A nanobody against a DUF2750 domain-containing protein from Flavobacteriales

Target sequence: MSQFIKEICQDQKVYLLTSEQGFAISYSEEFEYEDGSNLEVICFWSNTDLAEKAKRNQWANHTIDSIELNTFLEEWLFGMIEEVSLVGINFDETSKGEEQSPLDTILAIVHELNQSKSSLKLNHFENLEEIQKVTLELKQSFNQ

Starting nanobody: EVQLVESGGGLVQAGGSLRLSCVASGITFGLNYAAWYRQPPGNERDWVATIVTAVTSYADSVKGRFTVSRDNAKNTLYLQMNSLEPEDTATYYCWDQRTQIWGQGTLVTVSS

Predicted structure:
Amino acid sequence: MSQFIKEICQDQKVYLLTSEQGFAISYSEEFEYEDGSNLEVICFWSNTDLAEKAKRNQWANHTIDSIELNTFLEEWLFGMIEEVSLVGINFDETSKGEEQSPLDTILAIVHELNQSKSSLKLNHFENLEEIQKVTLELKQSFNQ
Amino acid sequence: EVQLVESGGGLVQAGGSLRLSCVASGITFGLNYAAWYRQPPGNERDWVATIVTAVTSYADSVKGRFTVSRDNAKNTLYLQMNSLEPEDTATYYCWDQRTQIWGQGTLVTVSS
Repeated sequence: MSQFIKEICQDQKVYLLTSEQGFAISYSEEFEYEDGSNLEVICFWSNTDLAEKAKRNQWANHTIDSIELNTFLEEWLFGMIEEVSLVGINFDETSKGEEQSPLDTILAIVHELNQSKSSLKLNHFENLEEIQKVTLELKQSFNQ
Repeated sequence: EVQLVESGGGLVQAGGSLRLSCVASGITFGLNYAAWYRQPPGNERDWVATIVTAVTSYADSVKGRFTVSRDNAKNTLYLQMNSLEPEDTATYYCWDQRTQIWGQGTLVTVSS
């Protein structure tokens, strides 16, 4: 996680693999939906070298695209809460790697930006403090 | 076709209240991640409030006066505006994250 978070915050970009069918998806072996099916994992990379190495097997014909960090933070991660999807972090050529909740990924990004005193343009929140507050409230609601 | 239609705008005196509605059509799940914006006459569109599921966040200028809420059965997003000030005069828009669609806007005029 820390390499991923540091690199995306430094570059203010996140990479993904795309095709005509959509973006690169895997399925969690640890977590399931209510119906017993495996949770969807949406896969992201912190740099193009890692994304290129992951272009094997089912992802061989995918293209490397990028998302601005503010769009990733404000729209993708919060949207993934609604879809109940996981974040796949720097998955390797075997299509395996670290899985993380969107909420914990948001908190990690906010923490890193604050530590580095980096600014980020926001479109749907006042500031990073509000993003953190909303995210913590969402985490609390899921524990009840 | 997905559409968002705002309503409830009008002329109101300072200190008054209005309730805006944003009705979504062409979708079946409601507005789970949505926001309100406003565009004052001659100015850029400003963010007002965001709702993600049941969790809300507000611009500092409207905190304590405005409340966003949602009725999933009616596929409708609301903005309750209290203690209105002339500075709140604007065209108000709703926005839906999933579809990236904006409404047409509803004009609110607050007179002194």

The site on the target combines helical residues, notably Glu74, Glu75, Phe78, Glu82, Glu83, Glu130, Val134, Glu137 and Leu138, with a loop from Asn123 to Glu126. The nanobody meets it with all three CDR loops and part of its framework. Numbering is sequential along each chain and follows no antibody scheme. All structures and effects on binding are computed from a model's assessment of the interface, not measured.

1. Round one tries Val52Pro in CDR2, and predicted affinity is much lower. Valine lies against the target's Phe78 and Leu138, whereas the proline variant cannot be placed with confidence. Proline restricts the backbone and removes its amide hydrogen, which may distort the loop.

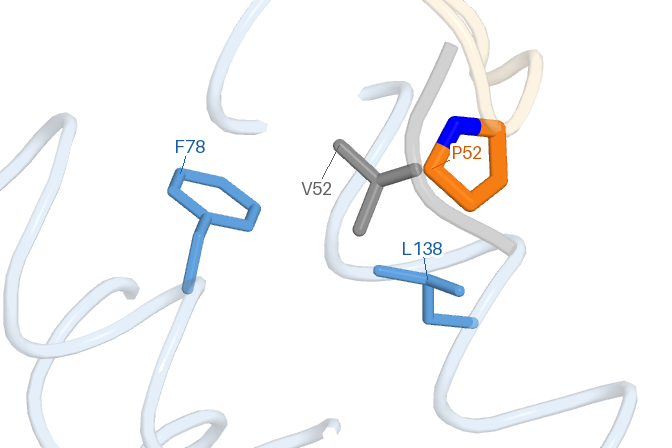
Val52Pro, overlaid on the earlier pose near the target's Phe78 and Leu138, with the old side chain gray, the new one orange and target residues blue. Here and below, any dashes link polar atoms that lie close in one sampled model; only those that persist from model to model count as bonds in the text.

2. With Val55Asn, also in CDR2, the nanobody is far less likely to bind, by the model. Valine rests on the target's Val134, Glu137 and Leu138; asparagine yields no reliable pose. A polar amide is probably a poor match for this largely nonpolar helix face.

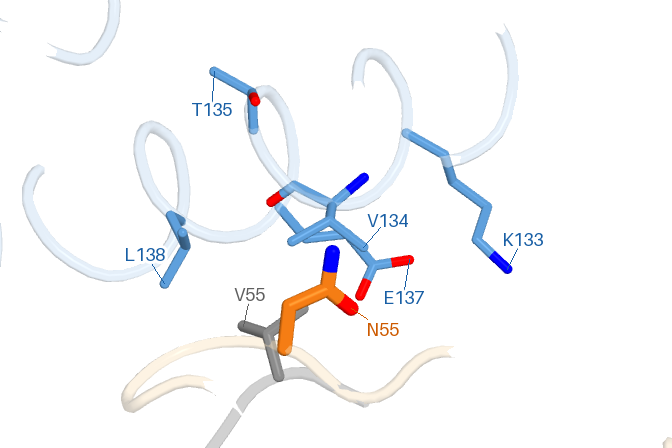
Val55Asn, overlaid on the earlier pose near the target's Val134, Glu137 and Leu138.

3. Asn32Lys, in CDR1, is predicted to impair binding severely. Asparagine touches and hydrogen-bonds to the target's Glu82. Lysine might seem a natural partner for that carboxylate, yet the model finds no convincing arrangement, so opposite charge alone is apparently insufficient here.

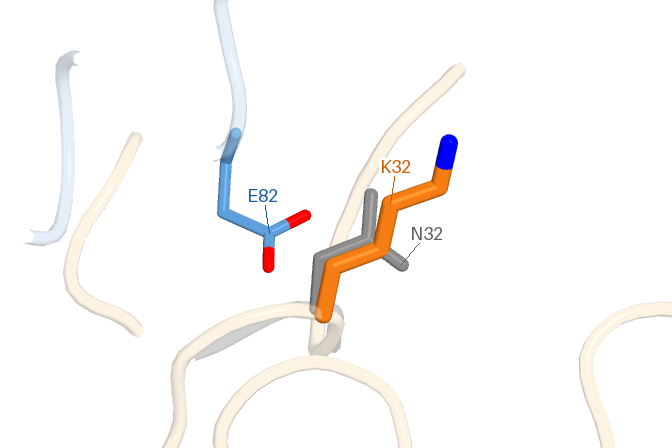
Asn32Lys beside the target's Glu82.

4. Val55Phe and Ser57Thr come together in CDR2, and predicted affinity falls sharply. The original serine contacts the target's Phe125 and hydrogen-bonds to Glu130, near the valine's patch. Both replacements add bulk and may crowd the surface, but the pose is uncertain and their effects cannot be separated.

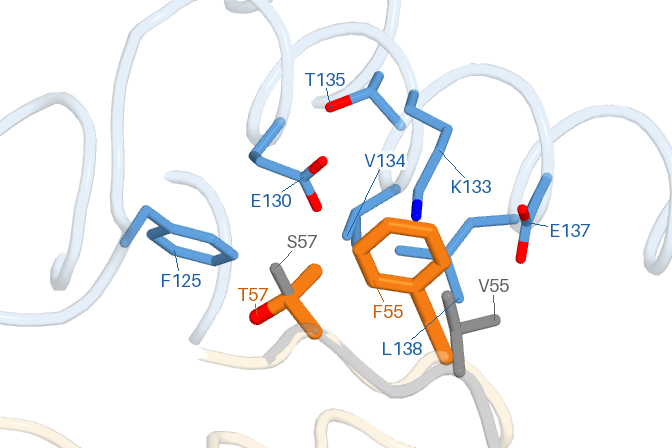
Val55Phe and Ser57Thr, overlaid on the earlier pose near the target's Phe125, Glu130, Val134, Glu137 and Leu138.

5. Val52Ile is predicted to improve binding. Isoleucine keeps valine's partners, the target's Phe78 and Leu138. Its extra carbon plausibly fills the space better while preserving the β-branched shape and ordinary backbone that proline lacks. This becomes the running best.

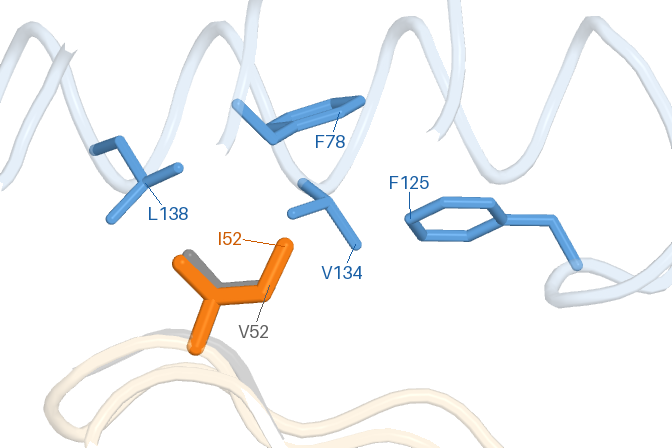
Val52Ile among the target's Phe78, Phe125, Val134 and Leu138.

6. For Val55Leu, predicted affinity is far below that of the running best. Valine's fit against the target's Val134, Glu137 and Leu138 gives way to an unsettled pose. Leucine is hydrophobic too, but longer and branched farther out, which suggests that shape matters here.

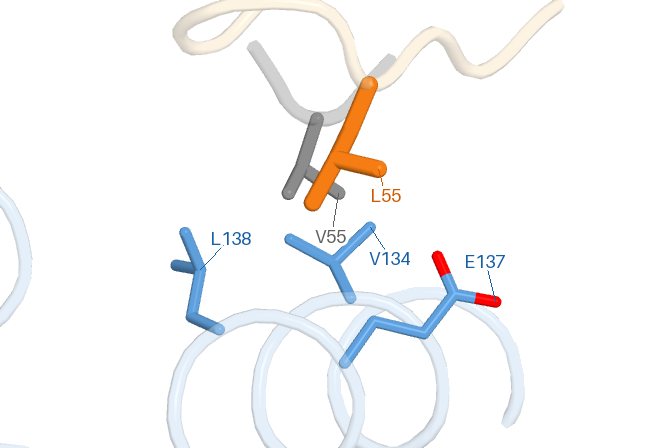
Val55Leu near the target's Val134, Glu137 and Leu138.

7. Asn32His in CDR1 and Thr53Glu in CDR2 together give higher predicted affinity. Histidine stays against the target's Glu82, though without asparagine's hydrogen bond. Threonine only grazes the target's Leu138, while the longer glutamate settles against it, perhaps through its methylene groups. Neither mutation can take the credit alone, and both are carried forward.

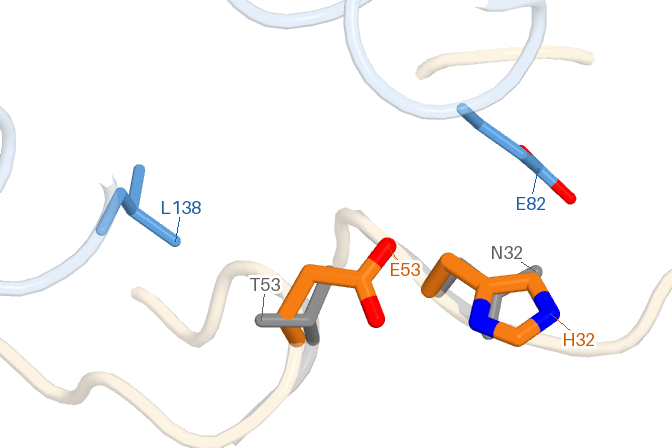
Asn32His and Thr53Glu with the target's Glu82 and Leu138.

8. Arg98Lys, in CDR3, leaves predicted affinity about the same. Arginine forms salt bridges with the target's Glu82 and Glu83, which lysine hardly reaches. Those bridges may contribute little, or a positive charge nearby may be enough. The running best keeps arginine.

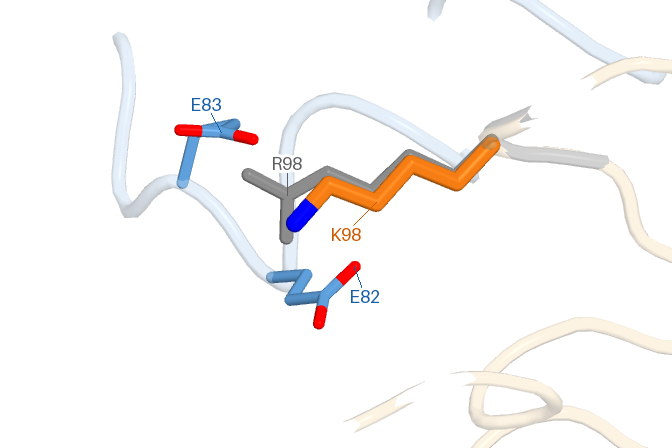
Arg98Lys near the target's Glu82 and Glu83.

9. Phe29Ser, in CDR1, makes the nanobody much less likely to bind, by the model. Phenylalanine just brushes the target's Glu82, and serine has no consistent contact. Elsewhere, the nanobody's Thr50 loses its packing against the target's Phe125. That hints at an indirect shift, though such small changes hardly explain the drop.

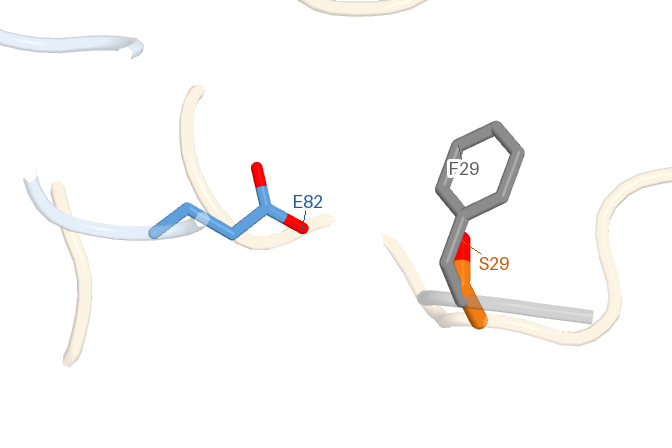
Phe29Ser near the target's Glu82.

10. With Ser57Gly, predicted affinity is much lower. Glycine has no side chain to meet the target's Phe125 or hydrogen-bond to Glu130, and no dependable pose emerges. Serine's small size and hydroxyl may both be useful, and glycine could also loosen CDR2.

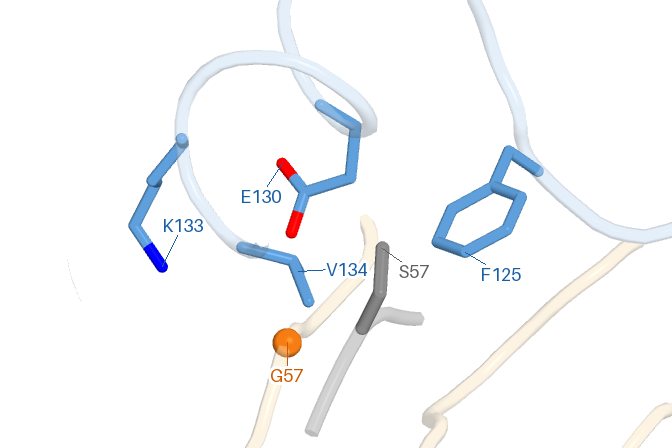
Ser57Gly near the target's Phe125 and Glu130.

11. Val55Gly is predicted to impair binding greatly. The side chain covering the target's Val134, Glu137 and Leu138 is gone, and the model cannot settle on a complex. Having too little bulk here seems as damaging as having too much.

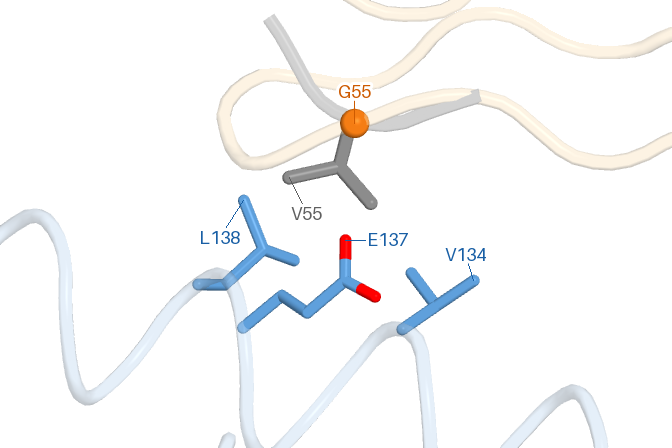
Val55Gly, overlaid on the earlier pose near the target's Val134, Glu137 and Leu138.

12. After Gln97Asn in CDR3, the nanobody is more likely to bind, by the model. Both amides lie against the target's Glu75 and hydrogen-bond to its backbone, so the contacts do not explain the gain. The shorter side chain may make the same bond with less loss of freedom. Asn97 joins the running best.

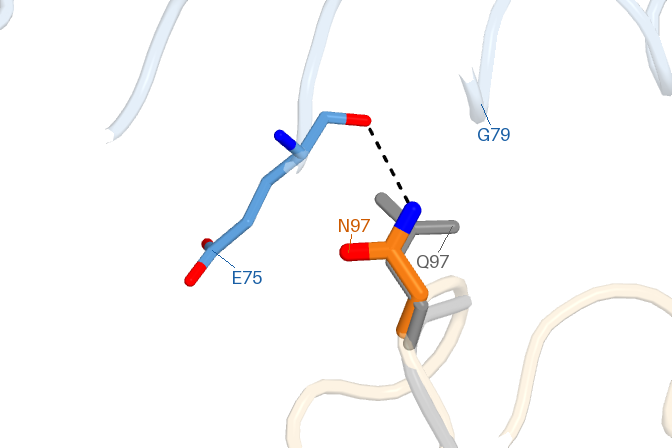
Gln97Asn beside the target's Glu75 and Gly79.

13. Phe29Ser is tried again, now alongside Asn97, and predicted affinity is essentially unchanged. Phenylalanine and serine each make only glancing contact with the target's Glu82. The contrast with round nine could reflect the new background or variability in the prediction; either way, the ring is not consistently required. Phe29 stays.

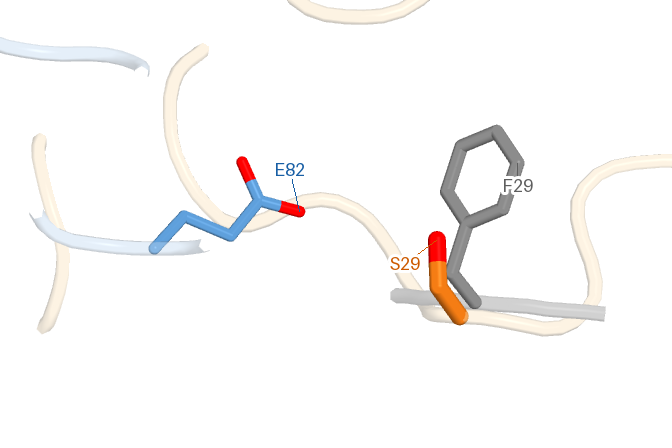
Phe29Ser in the Asn97 design, near the target's Glu82.

14. Val55Tyr lowers predicted affinity steeply. Tyrosine keeps contact with the target's Val134 but trades Glu137 and Leu138 for Glu130, hydrogen-bonding to its side chain and backbone. The nanobody's Ile52 leaves Leu138 and picks up Phe125 and Val134, its Tyr33 also meets Phe125, and its Asp60 loses hold of Glu126. The large ring appears to displace the interface, at a cost the new bonds do not repay.

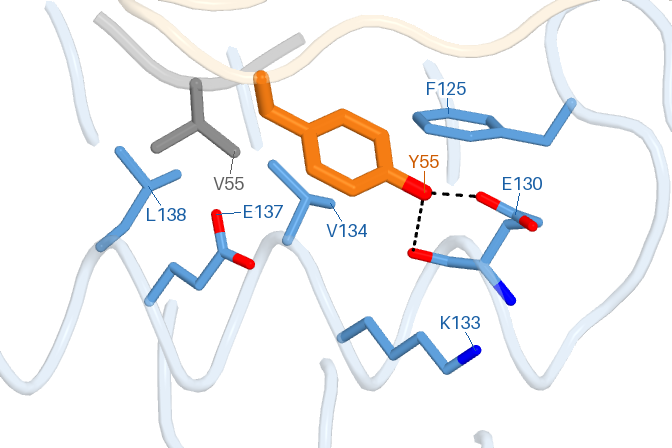
Val55Tyr among the target's Phe125, Glu130, Val134, Glu137 and Leu138.

15. The pair Glu53Gln and Arg98Pro is predicted to impair binding heavily. Glutamine retains glutamate's contact with the target's Leu138, while proline gives up the salt bridges to Glu82 and Glu83 and only skims Glu82. Since lysine loses those bridges harmlessly, lost charge or a constrained CDR3 is a likelier cause, but a contribution from Gln53 cannot be excluded.

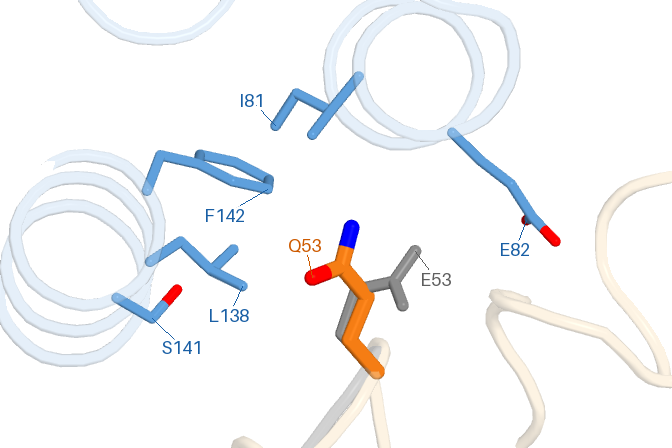
Glu53Gln near the target's Ile81, Glu82, Leu138, Ser141 and Phe142.

16. With Ala54Asp in CDR2, predicted affinity is higher. Neither residue makes lasting contact with the target, so the interface offers no direct explanation. Aspartate often suits tight turns and may support the loop's shape. The mutation is kept.

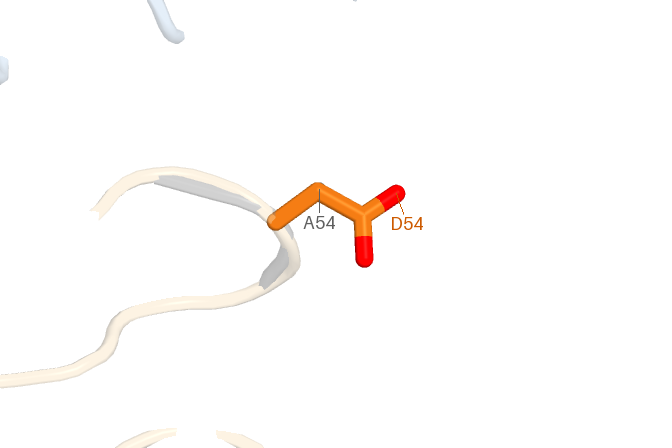
Ala54Asp, with no target residue close enough to be drawn.

17. Thr50Met, in CDR2, leaves the nanobody less likely to bind, by the model. Methionine still touches the target's Phe125 but cannot replace threonine's hydrogen bond to the His124 backbone. The nanobody's Ser57 also loses contact with Phe125, so the longer side chain may disturb its neighbors. Threonine is retained.

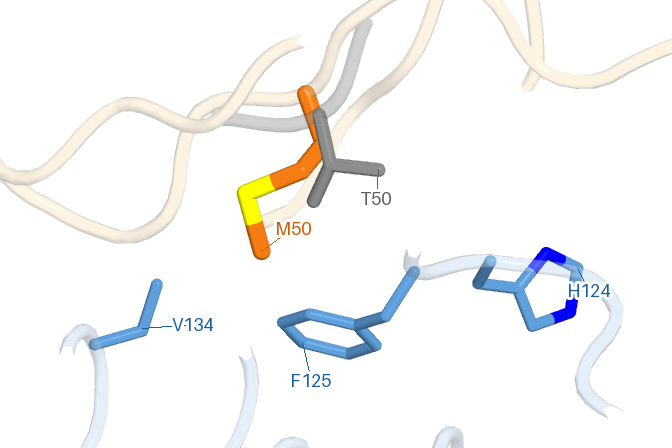
Thr50Met near the target's His124, Phe125 and Val134.

The overall best design comes from round sixteen and carries Asn32His, Val52Ile, Thr53Glu, Ala54Asp and Gln97Asn. Its predicted affinity is far higher than at the start, and its interface is modelled with confidence.

Final nanobody: EVQLVESGGGLVQAGGSLRLSCVASGITFGLHYAAWYRQPPGNERDWVATIIEDVTSYADSVKGRFTVSRDNAKNTLYLQMNSLEPEDTATYYCWDNRTQIWGQGTLVTVSS

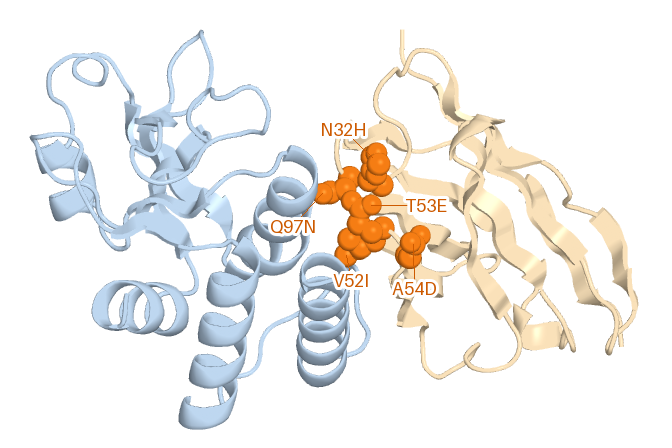
The whole final complex, with the target pale blue, the nanobody pale orange and the side chains that differ from the start as orange spheres.

For this target, the predictions favor a closely fitted CDR2. They prefer isoleucine at nanobody position 52, against the target's Phe78 and Leu138, and valine at 55, against Val134, Glu137 and Leu138. Small hydroxyl-bearing residues suit positions 50 and 57, where threonine bonds to the target's His124 backbone and serine to Glu130, both touching Phe125. Aspartate is favored at 54, without steady contact.

Toward the target's acidic helix, the predictions favor a short amide at nanobody position 97 for Glu75 and accept arginine or lysine at 98, near Glu82 and Glu83. His32 and Glu53 are supported as a pair. Other nanobody contacts persist but are untested: Tyr33 with the target's Glu74 and Phe78, Tyr37, Trp47 and Asp60 along the Asn123 to Glu126 loop, Lys63 with Glu130, and Trp95 and Gln100 with Glu75.

The predictions argue against proline at nanobody position 52, lysine at 32, methionine at 50, glycine at 57, and Gln53 combined with Pro98. Above all, they favor leaving Val55 in place, since smaller, larger and more polar replacements all sharply reduce predicted affinity.